The target is a cyclic di-GMP phosphodiesterase, or possibly one domain of it.

Target sequence: MSNNSGNVRTLLLVDDDQDDQEFFKLALAEIKEPVCCITADNGQEALDQLAMHMYYPDLIFLDMNMPLMNGFKFLERIKDIDHLKHIPVIVYSTSNEPGEISNAKSMGAIDYITKPTKLADLCKLLISVLDKRMKP

Starting nanobody binder, numbered sequentially rather than by an antibody scheme: QLQLVESGGGLVQAGGSLRLSCTASGRTAGMGWFRQGPGKEREFVALISVEKGSTYYADSVKGRFTISRDNAKNTLYLQMNSLKSEDTAVYYCAAFLSSDDYQRSTIYWGKGTRVTVSS

In silico complex, binder last:
Amino acid sequence: MSNNSGNVRTLLLVDDDQDDQEFFKLALAEIKEPVCCITADNGQEALDQLAMHMYYPDLIFLDMNMPLMNGFKFLERIKDIDHLKHIPVIVYSTSNEPGEISNAKSMGAIDYITKPTKLADLCKLLISVLDKRMKP
Amino acid sequence: QLQLVESGGGLVQAGGSLRLSCTASGRTAGMGWFRQGPGKEREFVALISVEKGSTYYADSVKGRFTISRDNAKNTLYLQMNSLKSEDTAVYYCAAFLSSDDYQRSTIYWGKGTRVTVSS
Repeated sequence: MSNNSGNVRTLLLVDDDQDDQEFFKLALAEIKEPVCCITADNGQEALDQLAMHMYYPDLIFLDMNMPLMNGFKFLERIKDIDHLKHIPVIVYSTSNEPGEISNAKSMGAIDYITKPTKLADLCKLLISVLDKRMKP
Repeated sequence: QLQLVESGGGLVQAGGSLRLSCTASGRTAGMGWFRQGPGKEREFVALISVEKGSTYYADSVKGRFTISRDNAKNTLYLQMNSLKSEDTAVYYCAAFLSSDDYQRSTIYWGKGTRVTVSS
């Protein structure tokens, strides 16, 4: 049964950096929100699984700096898939270059967030995102 | 483990038609088609949900390709009409088994069947 059927809020994190994935999951564990977090190590694997409707996340956090498929390519590819193109995508990157921010938004990302380096900052960010984008 | 065997690929002229088949060795929760053209990354083509029969298509094939399934034979079909040169690719059958743990589910892949569309 898909975890996006209305009872459980589901996040997908697409990020090839295992330390960043662990940091993200640690922050989710620190906040008291009933949220399922799925991780994918690369954009192609994520797209294949999403296209097969193996799960349907309520929100995607997308790293832009991935070696196999960068985030711009992921955004382009997901828009060609009718059952996926409406899933909100937040770009979640170490870069804050204005050109990357503008380009990501023009390609359909709903937000661009520079990765926090402190756990408390990430927790505050996640609480804000969940309240704003994924209300129960 | 689940095995997927594709057939039906071949050489066809632009504007022509082909029908691909894929037989699964067991039950699946969903089956679909992907393709990989020369020098390109693998891309989604079509999906059919086994339980509900819902169908989904990539925009590039909508209106030209039809996915269907024969539940009694565990066989997936892809009817490809109005073929174009850009449809040239190896077509892969894909399936997944039902699972409560989505992070432990995997996609099973066939070996692929080649489709070449000539002008």

All structures and outcomes here are computed, not measured, and real binding may differ.

Problem: The starting nanobody is the first baseline. What does the mutation Gln103Tyr do?

Solution: It is predicted to diminish binding sharply. Gln103 hydrogen-bonds to the backbone of target Cys37 and rests against target Ile38. The candidate has no reliable modelled pose, so loss of that bond is only a possible cause.

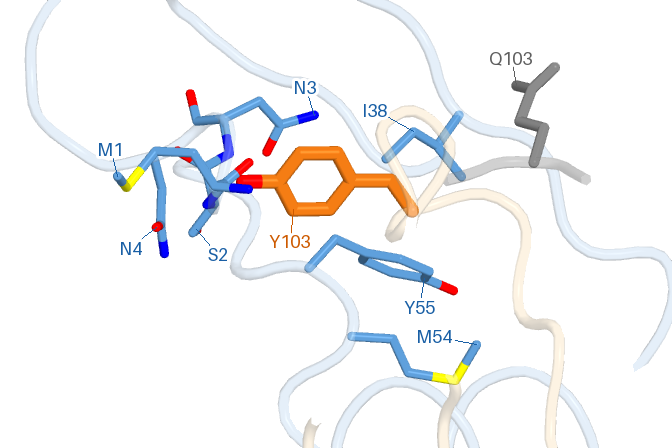
Gln103Tyr overlaid on the baseline pose, with the old side chain gray, the new one orange and target residues, including Ile38, Met54 and Tyr55, blue. Only one of the repeated predictions is pictured each time, with dashes for its possible hydrogen bonds; a bond that most other predictions lack is treated as absent in the text.

Problem: How does Ser105Gly compare with the baseline?

Solution: Predicted binding is greatly diminished. Ser105 only grazes target Met54, and the candidate cannot be placed with confidence. So slight a contact does not explain the loss.

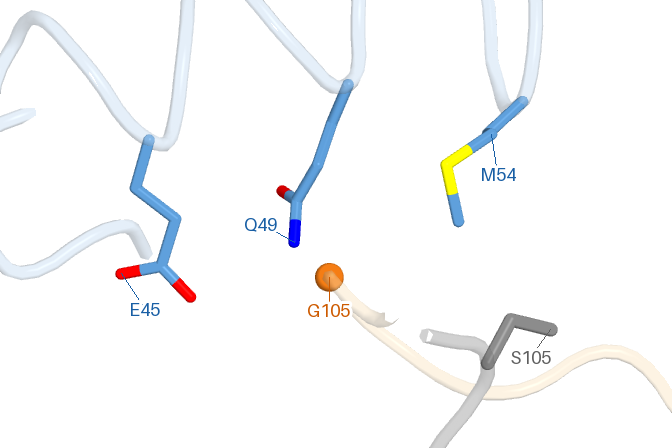
Ser105Gly overlaid near target Glu45, Gln49 and Met54.

Problem: What follows from Tyr102Gly?

Solution: The mutation is predicted to diminish binding. It removes a ring lying against target Met54 and Tyr55, and the pose becomes uncertain. Glycine may leave the binder's loop too flexible.

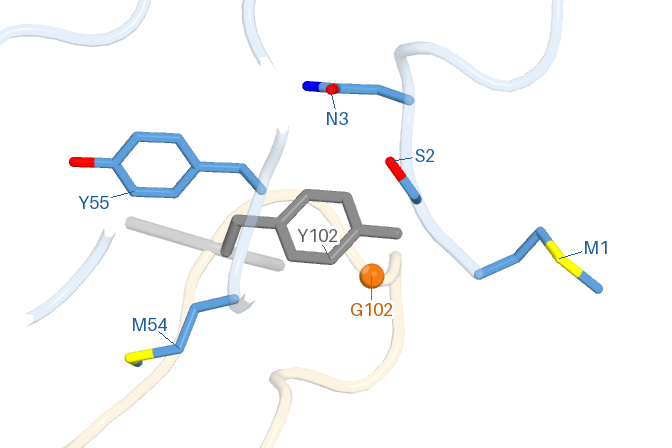
Tyr102Gly overlaid beside target Met54 and Tyr55.

Problem: And Tyr102Ser, at the same position?

Solution: This candidate is predicted to boost binding and becomes the baseline. Serine gives up the same packing and makes no consistent target contact, so contacts do not explain the gain. It may restrain the loop better than glycine does.

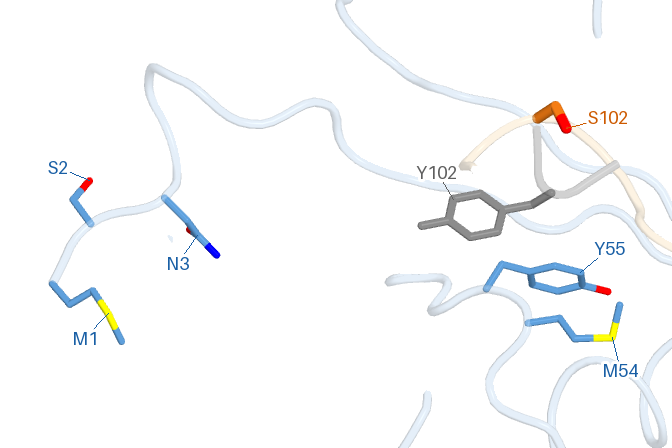
Tyr102Ser beside target Met54 and Tyr55.

Problem: With Ser102 in the binder, what does Gly30Met do?

Solution: It is expected to diminish binding severely. Gly30 just brushes target Met52, and no dependable pose emerges with methionine, whose long nonpolar side chain may fit poorly here.

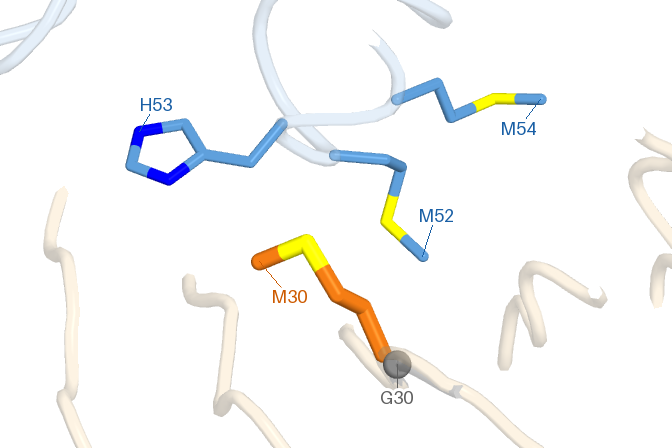
Gly30Met overlaid near target Met52, His53 and Met54.

Problem: How does a candidate combining Gly32Leu, Gln103Ile and Arg104Tyr fare?

Solution: Predicted binding falls steeply, and the pose is unresolved. In the baseline, Gly32 lightly touches target Met52, Gln103 skims target Cys37, Ile38 and Thr39, and Arg104 forms salt bridges with target Asp41 and Glu45. Losing the positive charge plausibly hurts, but the three effects cannot be separated.

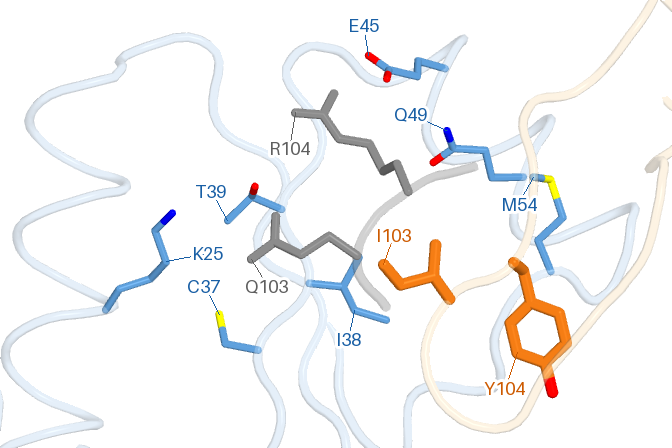
Arg104Tyr and Gln103Ile overlaid near target Cys37, Ile38, Thr39 and Glu45.

Problem: Does Gly30Glu boost or diminish predicted binding?

Solution: It diminishes predicted binding greatly, leaving no trustworthy pose. Where glycine merely grazes target Met52, glutamate may bury a charge that has no partner.

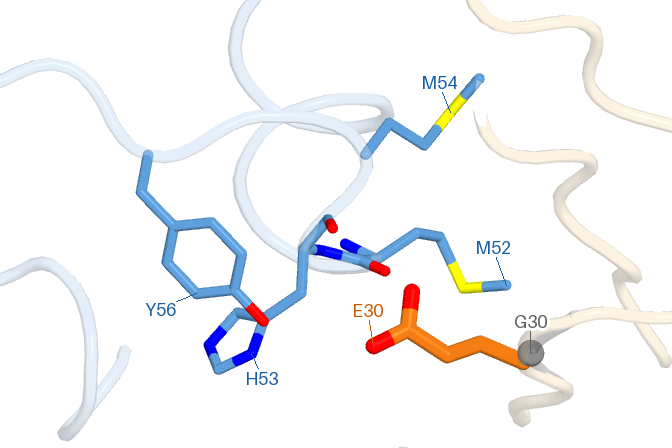
Gly30Glu overlaid near target Met52, His53, Met54 and Tyr56.

Problem: What is the effect of Gly32Lys?

Solution: Binding is predicted to be much diminished. Gly32 sits at the edge of contact with target Met52, and a long, charged lysine probably suits neither the space nor that nonpolar neighbour. There is no reliable pose to confirm this.

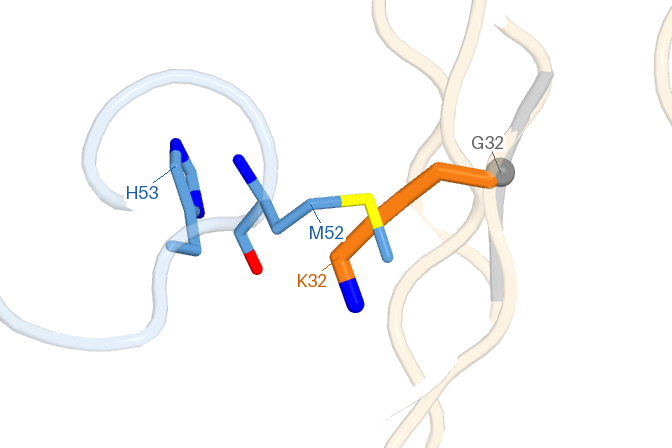
Gly32Lys overlaid beside target Met52 and His53.

Problem: How does Ala95Asn fare?

Solution: It is predicted to diminish binding heavily. Ala95 has only marginal contact with target Met52, and the candidate's placement is uncertain. The contacts offer little explanation, though a larger side chain might disturb the base of the binder's long loop.

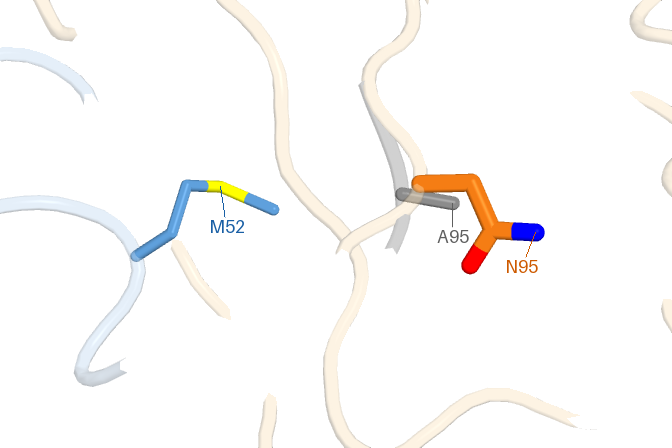
Ala95Asn overlaid near target Met52.

Problem: What happens when Gly30Gln, Phe96Leu and Asp100Ser are made together?

Solution: The trio is predicted to boost binding and is carried into the baseline. Gln30 goes beyond glycine's faint contact, hydrogen-bonding to the backbone of target Met52 and packing against target Met54. Leu96 keeps phenylalanine's contact with target Met52 but trades target Met54 for His53. Ser100 grazes target His53, whereas Asp100 has no steady partner. Binder Asp59 and Ile107 also gain packing against target Asp80 and Met52, respectively. No single mutation can be given the credit.

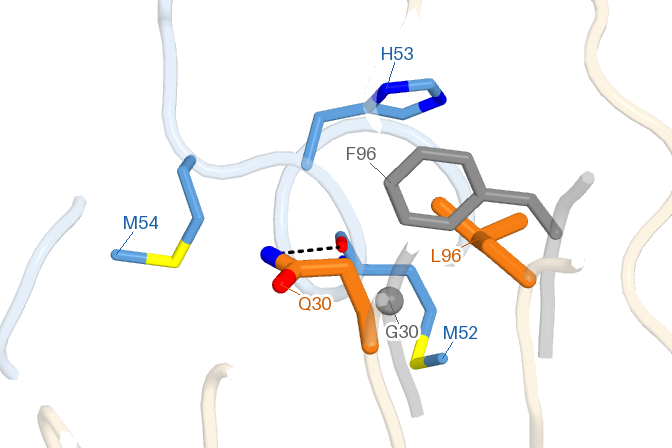
Phe96Leu and Gly30Gln beside target Met52, His53 and Met54.

Problem: How do Ala94Tyr, Asp101Trp and Arg104Leu together compare with this baseline?

Solution: They are predicted to diminish binding drastically, with no convincing pose. Ala94 nestles against target Met52, Asp101 brushes target Tyr55, and Arg104 hydrogen-bonds to the backbone of target Thr39. Crowding by either new ring, or loss of that bond, could be responsible.

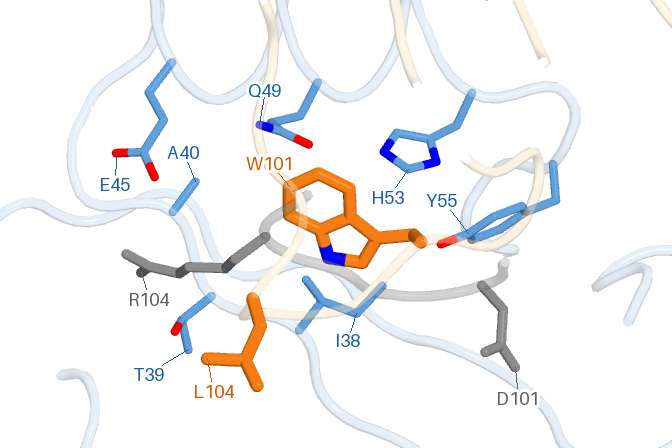
Asp101Trp and Arg104Leu overlaid near target Thr39, Glu45, His53 and Tyr55.

Problem: What does Gln30Ile do?

Solution: Modelled binding is greatly diminished. Isoleucine packs against target Met52 but loses glutamine's hydrogen bond to that residue's backbone and its contact with target Met54. The salt bridge from binder Glu41 to target Arg77 also disappears. Nonpolar contact alone seems a poor substitute for the amide.

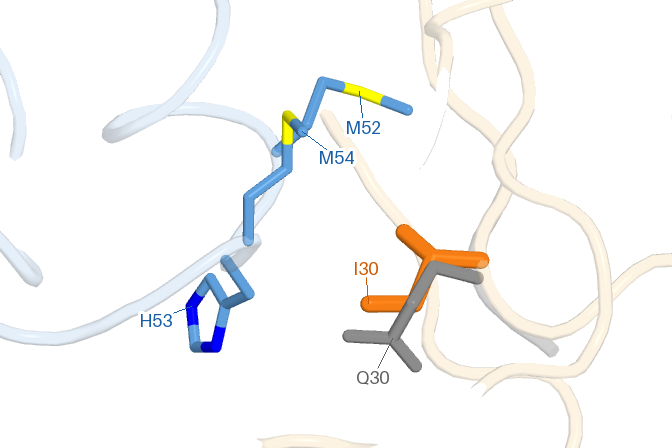
Gln30Ile beside target Met52, His53 and Met54.

Problem: What is expected of Ala95Val?

Solution: It is predicted to diminish binding sharply, and no firm pose emerges. Alanine's glancing contact with target Met52 does not account for this. Since polar asparagine and nonpolar valine both fare badly, size is the likelier constraint.

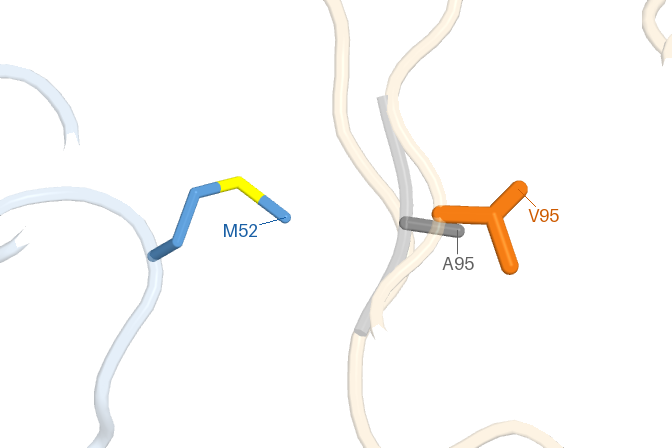
Ala95Val overlaid near target Met52.

Problem: How does the candidate with Gln30Phe fare?

Solution: Its predicted binding is far weaker and its pose uncertain. Phenylalanine cannot reproduce glutamine's hydrogen bond to the backbone of target Met52. Methionine, glutamate and isoleucine also lack a side-chain donor, which suggests that a large residue here needs one.

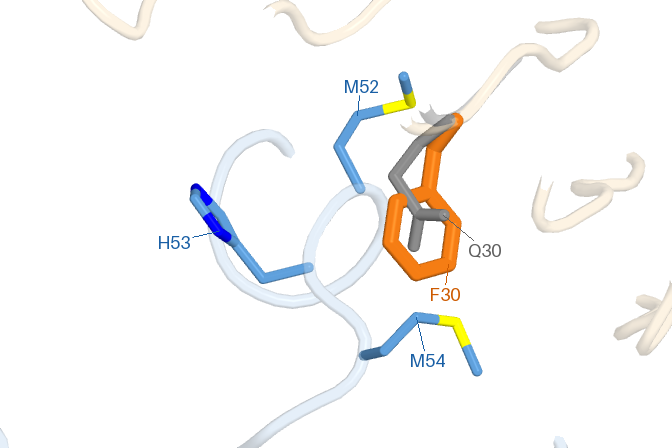
Gln30Phe overlaid near target Met52, His53 and Met54.

Problem: What comes of combining Gly32Asn, Leu96Glu and Arg104Lys?

Solution: The combination is predicted to diminish binding severely. It alters Gly32 near target Met52, Leu96 against target Met52 and His53, and Arg104 at the backbone of target Thr39. With three mutations and no dependable pose, the cause stays open.

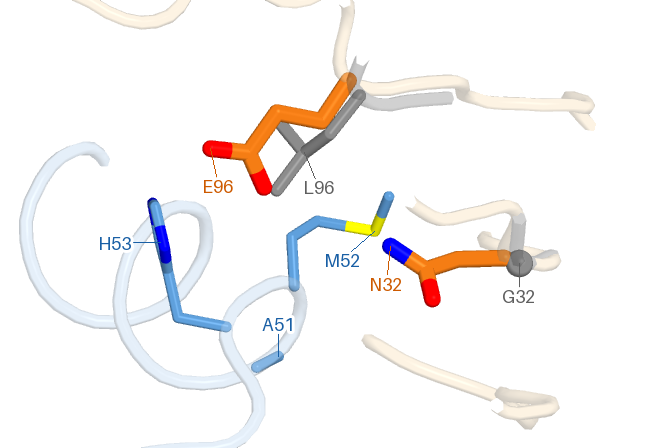
Leu96Glu and Gly32Asn overlaid near target Ala51, Met52 and His53.

Problem: What does Leu96Glu do alone?

Solution: It too is predicted to diminish binding greatly. Glutamate still lies against target Met52 and replaces leucine's packing against target His53 with a hydrogen bond. That bond probably fails to repay the cost of taking a charge out of water.

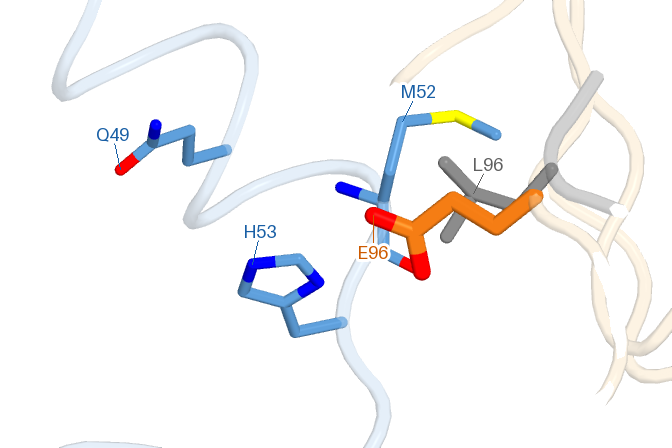
Leu96Glu beside target Gln49, Met52 and His53.

Problem: Ser102Tyr restores the starting residue. How does it fare in the present baseline?

Solution: It is predicted to boost binding and is kept. Serine only skims target His53 and Tyr55, whereas tyrosine settles among target Leu12, Ile38, Gln49, Leu50, His53, Tyr56 and Pro57, a largely nonpolar site suited to a ring. Binder Ser49 gains packing against target Met54, binder Lys52 a hydrogen bond to target Tyr55, and binder Gln103 a backbone hydrogen bond to target His53. The ring's neighbours differ from those in the starting design, so the three intervening mutations may have changed how the loop sits.

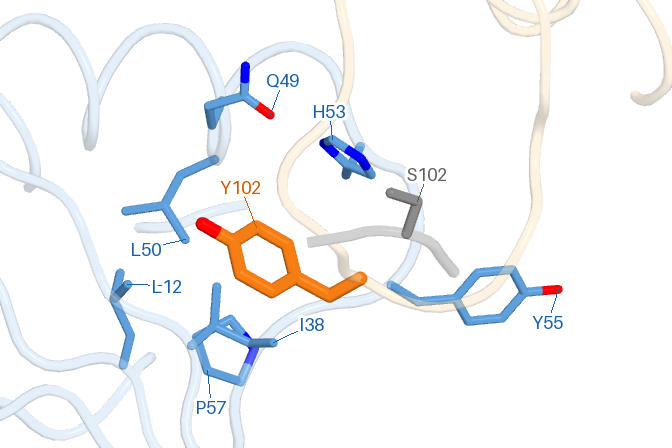
Ser102Tyr among target Leu12, Ile38, Leu50, His53 and Pro57, with the previous binder overlaid on the new pose.

Problem: What is the effect of Arg104Ser?

Solution: Binding is predicted to diminish, so the baseline stands. Serine has no steady target contact, forfeiting arginine's salt bridges with target Asp41 and Glu45 and its hydrogen bond to the backbone of target Thr39. The contacts just gained by binder Ser49 and Lys52 also vanish. Binder Gln103 picks up target Ile38 and the Thr39 backbone, and a repulsion between binder Glu43 and target Asp80 eases, but these changes apparently do not compensate.

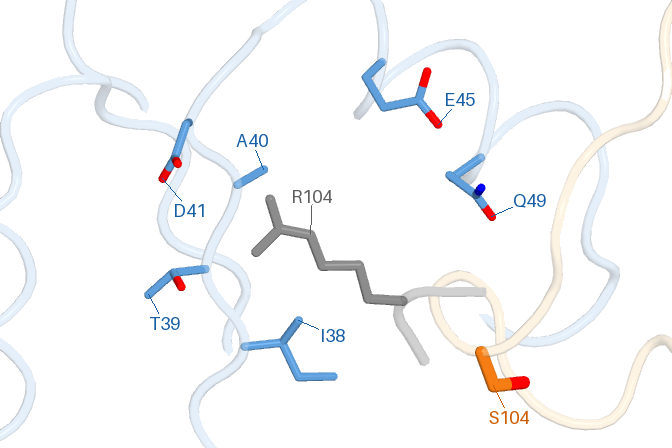
Arg104Ser beside target Thr39, Asp41 and Glu45.

The best candidate overall carries Gly30Gln, Phe96Leu and Asp100Ser, with Tyr102 as at the start. Relative to the starting nanobody, it is predicted to boost binding greatly, and its interface is modelled with confidence.

Final sequence: QLQLVESGGGLVQAGGSLRLSCTASGRTAQMGWFRQGPGKEREFVALISVEKGSTYYADSVKGRFTISRDNAKNTLYLQMNSLKSEDTAVYYCAALLSSSDYQRSTIYWGKGTRVTVSS

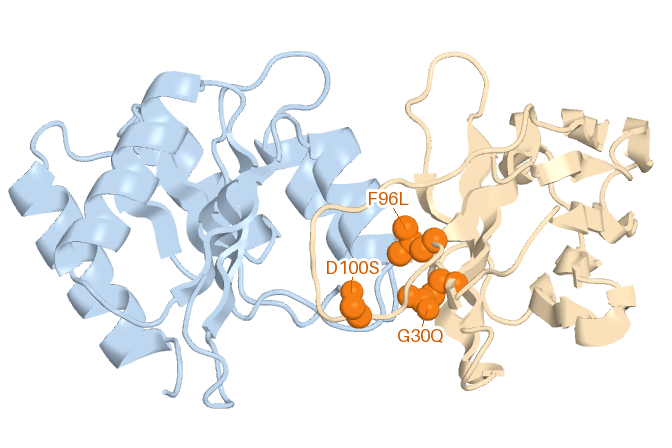
The whole final complex, with the target pale blue, the binder pale orange and the side chains that differ from the start as orange spheres.

The predictions favor a binder that surrounds target Met52 and its neighbours with nonpolar side chains, here Phe34, Leu47, Ala94, Leu96 and Ile107. Binder Phe44, Tyr56 and Trp109 extend the packing, while binder Arg42, Asp59 and Lys62 form salt bridges with target Asp48, Lys85 and Asp82, respectively, though no candidate tests these six.

Among the varied binder positions, the predictions favor glutamine at 30 to donate a hydrogen bond to the target backbone, an uncharged, nonpolar residue at 96, and arginine at 104 facing target Asp41 and Glu45. Tyrosine at 102 is preferred to serine alongside Gln30, Leu96 and Ser100, where it reaches the site around target Ile38 and Leu50. The predictions also favor keeping the binder's small Gly32 and Ala95 and its polar Gln103 and Ser105. They disfavor bulk at 32 or 95, glutamate at 30 or 96, large nonpolar residues at 30, tyrosine at 103, and glycine at 102 or 105.